Designing a minibinder for LSM1A

The target is the Sm-like protein LSM1A from seed plants.

Target sequence: MSWAAPDDIFFSTSLAAYLDKKLLVLLRDGRKLMGLLRSFDQFANAVLEEAYERVIVGDLYCDIPLGLYIIRGENVVLIGELDVEKEELPAHMVQVPEAEIKRAQKAEKEEMLLKGTMRKRMEFLDLD

Starting binder: EVRVYERNGRYYIAARIGGYNLELRSDYERAKPYFEKIKRAKSDEEARELLKKLLREKFGLEVN

Predicted structure:
């Protein structure tokens, strides 16, 4: 049994409903992880199999393999069950190799730092 | 359909969107401002657009 009745999806008191399902997990640091949920403990620490990180920069994306990955429950912001047959990325998204997405990510960070000295200070005050 | 639920003093946002069945934890600070807006949405379409905006702006996730 899961908390997901036909019309309802919950972040319930139990991860058992997600066992052996492909999940999207958003972490507090902004990383997006995907993988098969194989185990969890009472603290919501979870083990993903065949895990990967989806990195998105503008219209570019890359799924970077992680293999077996352990998630600390305290870092989880959002959990979603992925219906692989119904996954819809916007049509303009372009898959690129890992080297290209990492270069784009670094460039995006450098641009944000140059533009965002004042904004970075405001974000520091707002986010923590 | 986007739904907002309350259980044990916590708010949850649940939706099927972009091929995902999602549940957002209601006690996370980044989600609080959008939670109230989504709760007051007057239509499913408005709630979906607000959720897409939340996912894009605060979590960097694009969905249809």
């Amino acid at each position: 049994m899961s908390w997901a009745a036909p019309d309802d999806i919950f972040f319930s008191t139990s991860l058992a409903a997600y066992l052996d399902k492909k999940l999207l997990v958003l972490l507090r640091d902004g990383r997006k992880l995907m993988g098969l949920l194989r185990s969890f403990d009472q603290f919501a620490n979870a083990v993903l199999e065949e895990a990967y990180e989806r990195v998105i920069v503008g219209d570019l994306y890359c799924d970077i393999p992680l293999g077996l990955y352990i998630i600390r429950g305290e870092n989880v912001v959002l959990i979603g069950e992925l219906d692989v047959e119904k996954e819809e990325l916007p049509a303009h998204m372009v898959q690129v190799p890992e080297a290209e997405i990492k270069r784009a990510q670094k460039a995006e960070k450098e641009e944000m730092l140059l533009k965002g000295t004042m904004r970075k200070r405001m974000e520091f005050l707002d986010l923590d | 359909e986007v739904r907002v639920y309350e259980r044990n003093g916590r708010y949850y946002i649940a939706a099927r969107i972009g091929g995902y069945n999602l549940e957002l934890r209601s006690d996370y600070e980044r989600a609080k401002p959008y939670f109230e807006k989504i709760k007051r949405a007057k239509s499913d379409e408005e709630a979906r657009e607000l959720l897409k905006k939340l996912l894009r702006e605060k979590f960097g996730l694009e969905v249809n």

Every structure and effect on binding described here is a computed prediction, presumably reasonable but never measured.

1. Problem: The starting binder, our first working design, has no reliable placement on the target, so its contacts are unknown. What does R3->M + R25->V, removing positive charges from its first and third strands, do? Solution: Predicted binding stays about the same. The binder remains unplaced, and neither mutation is kept.

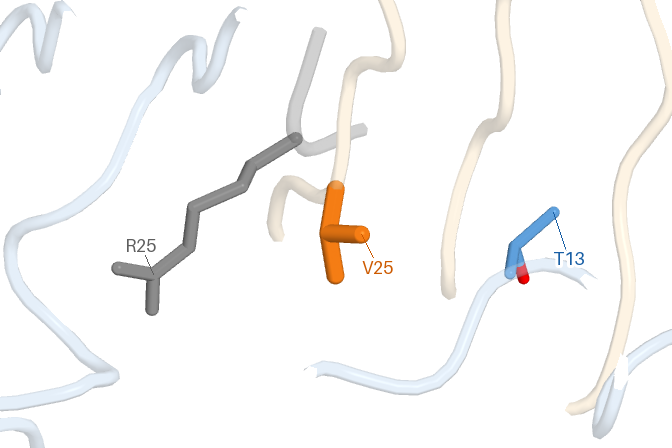
R25->V near target T13, with the old binder overlaid on the new pose, the old side chain gray, the new orange and the target blue. Throughout, dashed lines are the polar contacts of just the one model drawn; the description keeps to bonds found in a majority of the models.

2. Problem: How does Y5->F + E23->Y + Y28->L, making the first strand, third strand and a loop less polar, fare? Solution: It is predicted to impair binding and is dropped. No dependable contacts explain why.

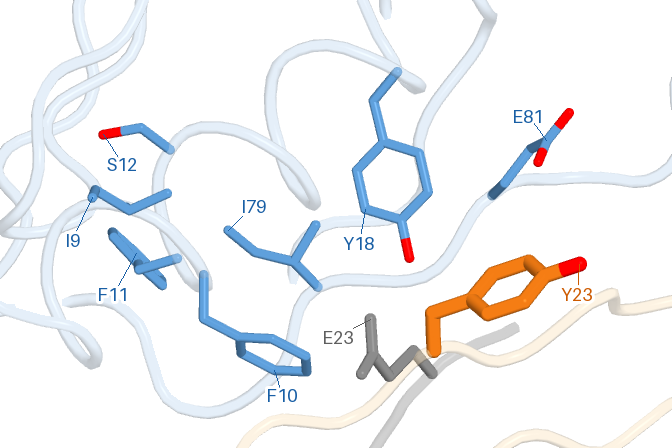
E23->Y with target F10, F11 and I79.

3. Problem: What follows from R16->M + F59->H, which removes a charge from the second strand and puts a polar ring on the second helix? Solution: The pair is predicted to impair binding. Placement is still uncertain, and the working design stands.

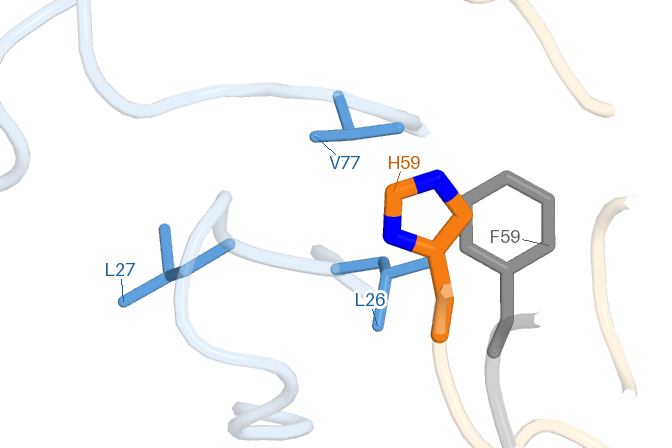
F59->H with target L26, L27 and V77.

4. Problem: Y12->L + R16->L + Y20->N puts leucines on the second strand and an amide on the third. Does it help? Solution: No, it is predicted to impair binding and is discarded, with no trustworthy interface to interpret.

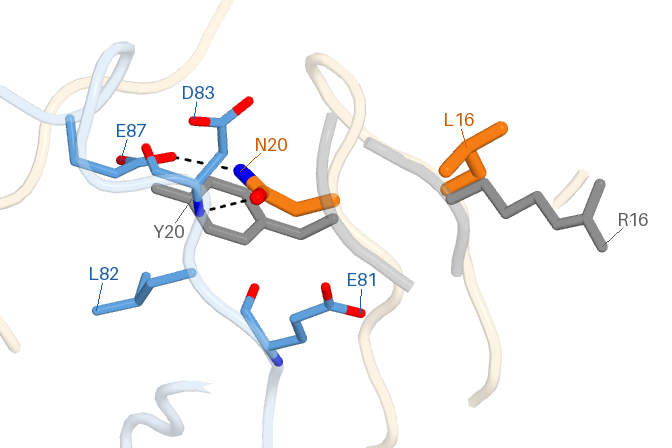
Y20->N + R16->L near target E81, L82 and D83, with the old binder overlaid on the new pose.

5. Problem: What about E23->F + L61->K + N64->M, placing an aromatic ring on the third strand and altering the tail? Solution: These mutations are predicted to impair binding and are left behind. Without a settled position on the target, the cause stays open.

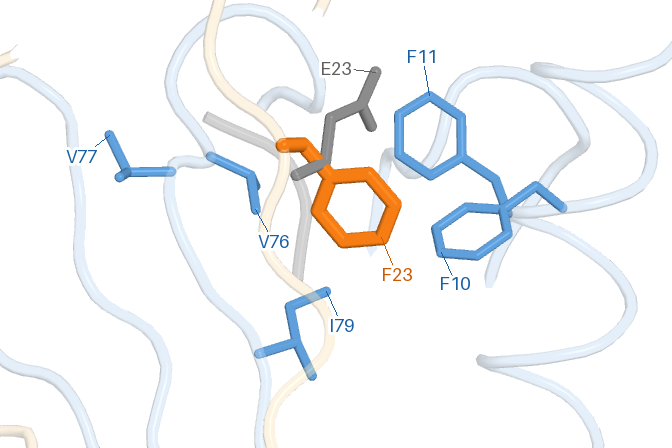
E23->F near target F10, F11 and I79, with the old binder overlaid on the new pose.

6. Problem: N21->Y + L22->F + E29->P adds rings to the third strand and proline to the first helix. What happens? Solution: The working design stays, since this set is predicted to impair binding. Proline can strain a helix, but nothing isolates its effect.

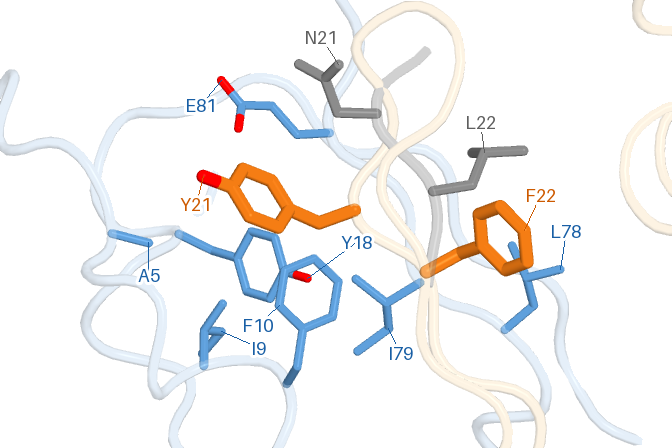
N21->Y + L22->F with target Y18, L78, I79 and E81.

7. Problem: Does A15->K + E62->F, with lysine on the second strand and phenylalanine in the tail, make a difference? Solution: It is predicted to impair binding and is set aside. Again, no reliable contacts emerge.

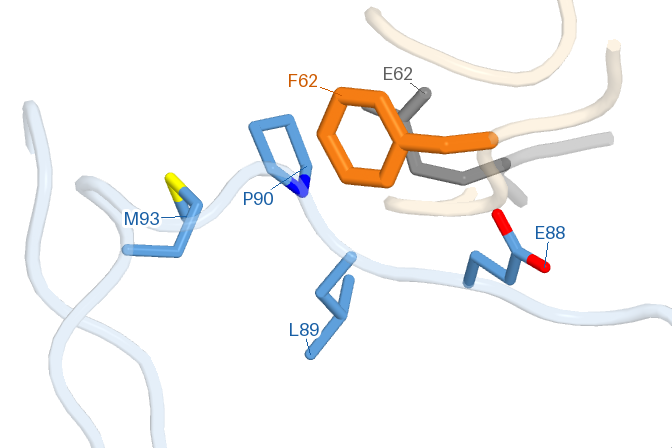
E62->F near target L89, P90 and M93, with the old binder overlaid on the new pose.

8. Problem: How do the new rings of R3->H + Y5->W + L61->Y, on the first strand and tail, perform? Solution: Together they are predicted to impair binding, so none is kept. Where the binder sits remains unclear.

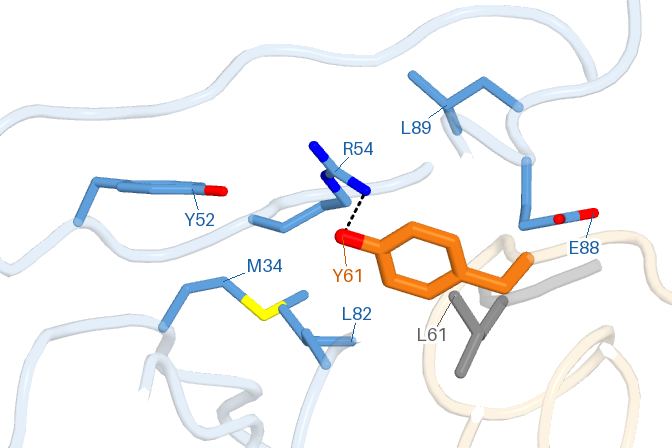
L61->Y near target M34, Y52 and L82, with the old binder overlaid on the new pose.

9. Problem: R3->H + Y28->N pairs the same histidine with a small polar loop residue. Which way does this round go? Solution: Predicted binding is essentially unchanged. The binder is still unplaced, and the start remains the working design.

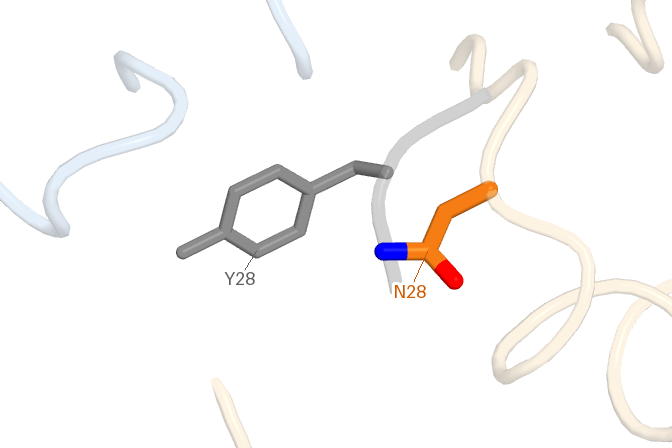
Y28->N, with the old binder overlaid on the new pose and no target residue close enough to draw.

10. Problem: Y5->I + E23->L puts branched aliphatic side chains on the first and third strands. What is the result? Solution: It is predicted to improve binding greatly and becomes the working design. Binder I5 rests against target F10, while binder L23 meets target F10 and F11 and hydrogen-bonds, backbone to backbone, with target I79. Aliphatic groups probably suit this aromatic patch while allowing the strands to pair. Rings at either position bring no gain in earlier combinations, so shape may matter alongside hydrophobicity. Neither mutation can be credited alone.

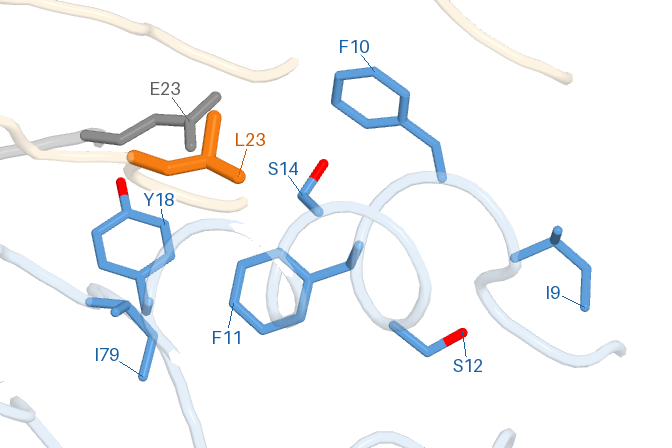
E23->L with target F10, F11 and I79.

11. Problem: In the binder's loops, D27 has no steady partner and G60 grazes target K32. What does D27->E + G60->D do? Solution: The pair is predicted to improve binding and is carried forward. Binder D60 forms a salt bridge and a backbone hydrogen bond with target K32, and binder R10 gains a hydrogen bond to the backbone of target P6. These gains plausibly outweigh repulsion between binder E27 and target D8.

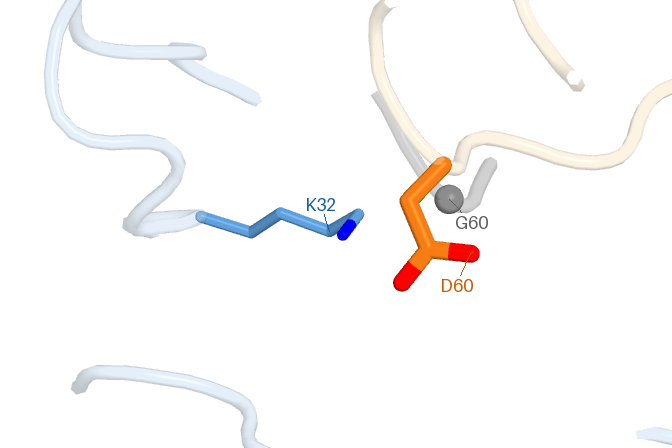
G60->D with target K32.

12. Problem: Binder Y20, on the third strand, lies against target L24 and L82, and binder L61, in the tail, against target L24 and K32. Binder K37, on the first helix, has no steady partner. How does Y20->V + K37->W + L61->D fare? Solution: It is predicted to impair binding severely and is dropped. The binder loses its reliable placement, perhaps because shrinking one side chain and charging another uncovers the hydrophobic patch around target L24.

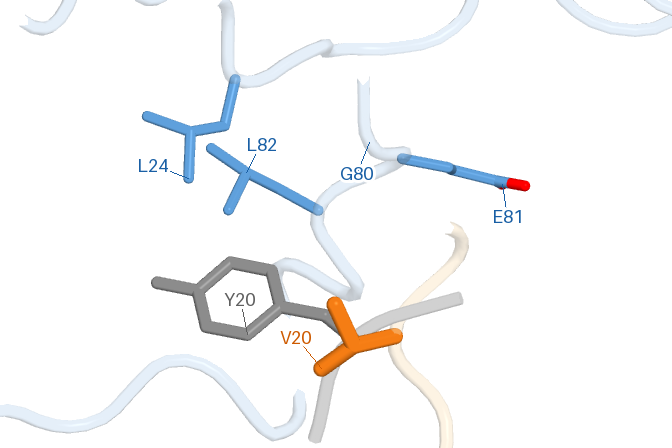
Y20->V with target L24, G80 and L82.

13. Problem: Binder I5 and R7, on the first strand, both touch target F10. What comes of I5->W + R7->M? Solution: This pair is predicted to impair binding sharply, and the working design stands. Both new residues still touch target F10, and binder M7, N8 and R10 engage target D7. However, binder R10 loses contacts with target P6 and D8, and binder Y12 loses its hydrogen bond to that same D8. Bulky tryptophan may shift the sheet, though methionine could contribute.

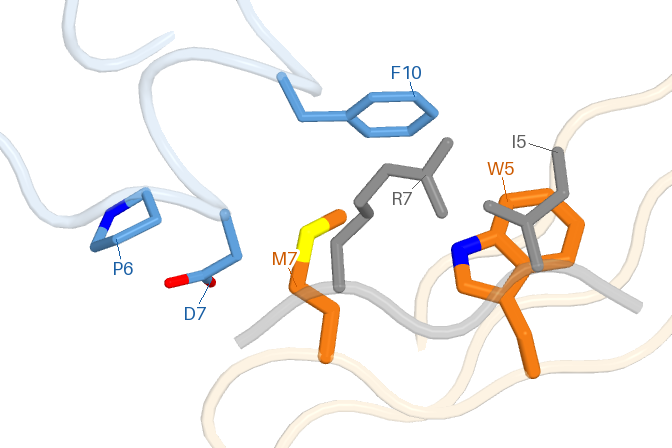
I5->W + R7->M with target P6, D7 and F10.

14. Problem: On the binder's helices, R30 brushes target R28, L55 brushes target L78, and F59 sits against target L26 and V77. What does R30->Q + L55->K + F59->S bring? Solution: It is predicted to impair binding greatly and is discarded. No dependable interface survives. Serine probably cannot replace the ring's hydrophobic contact, and lysine may disturb the helix's packing.

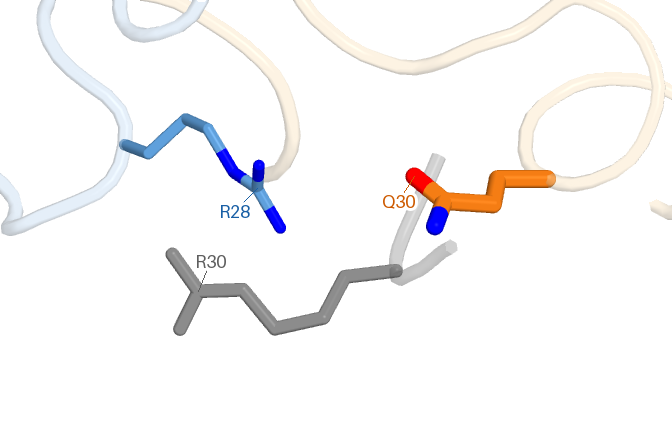
R30->Q near target R28, with the variant overlaid on the earlier design's pose.

15. Problem: Binder A14, on the second strand, has no steady partner. The binder's loop residue Y28 touches target R28 and V77, and its F59 touches target L26 and V77. What does A14->R + Y28->S + F59->Y do? Solution: Predicted to improve binding, this set joins the working design. Binder R14 hydrogen-bonds to target S14, binder Y59 keeps the ring's contacts, and binder S28 has no lasting partner. Binder E27 trades proximity to target D8 for contact with target V77, while binder R10 loses its bond to target P6. Arginine's reach and reduced repulsion may explain the gain, but no mutation is tested alone.

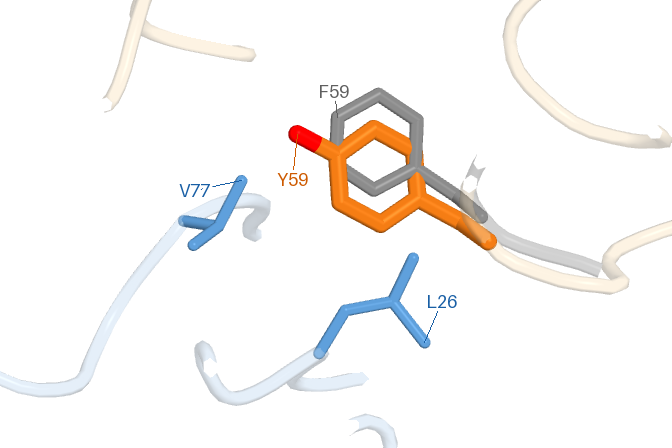
F59->Y with target L26 and V77.

16. Problem: Binder R7 touches target F10, binder R14 bonds to target S14, and binder Y34, on the first helix, meets target F124 and L127. What follows from R7->W + R14->L + Y34->R? Solution: The set is predicted to impair binding heavily and is not kept. Placement becomes uncertain. Leucine's side chain cannot hydrogen-bond, arginine may suit the hydrophobic helix poorly, and tryptophan may crowd target F10.

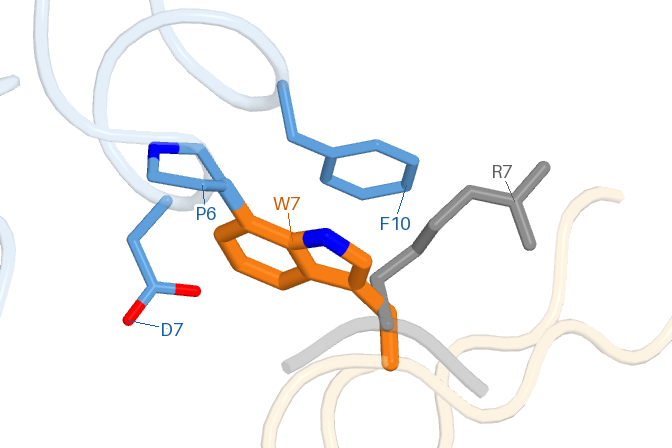
R7->W with target P6, D7 and F10.

The best design comes from round 15 and is predicted to bind far better than the start. It carries Y5->I + A14->R + E23->L + D27->E + Y28->S + F59->Y + G60->D.

Final binder: EVRVIERNGRYYIRARIGGYNLLLRSESERAKPYFEKIKRAKSDEEARELLKKLLREKYDLEVN

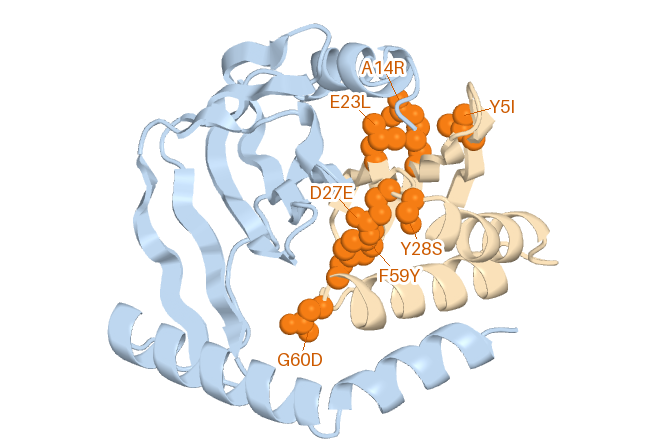
The final complex, with the target pale blue, the binder pale orange and side chains that differ from the start as orange spheres.

What does this target want? The predictions favor a binder strand whose positions 21, 23 and 25 pair with the backbone of target E81, I79 and V77. Beside it, they favor aliphatic side chains at binder 5 and 23 against target F10 and F11, respectively. They also favor aromatic rings at binder 20 (on target L24 and L82), 34 (on target F124 and L127) and 59 (on target L26 and V77), with leucines at binder 22, 24, 54 and 61 completing the hydrophobic surface. Polar contacts surround it: binder R10, Y12 and R25 meet target D8, binder R14 meets target S14, and the backbone of binder D60 meets target K32.

The predictions disfavor tryptophan at binder 5 or 7, rings at 23, small side chains at 20 or 59, and charges at 34 or 61, though each warning rests on mutations made in combination.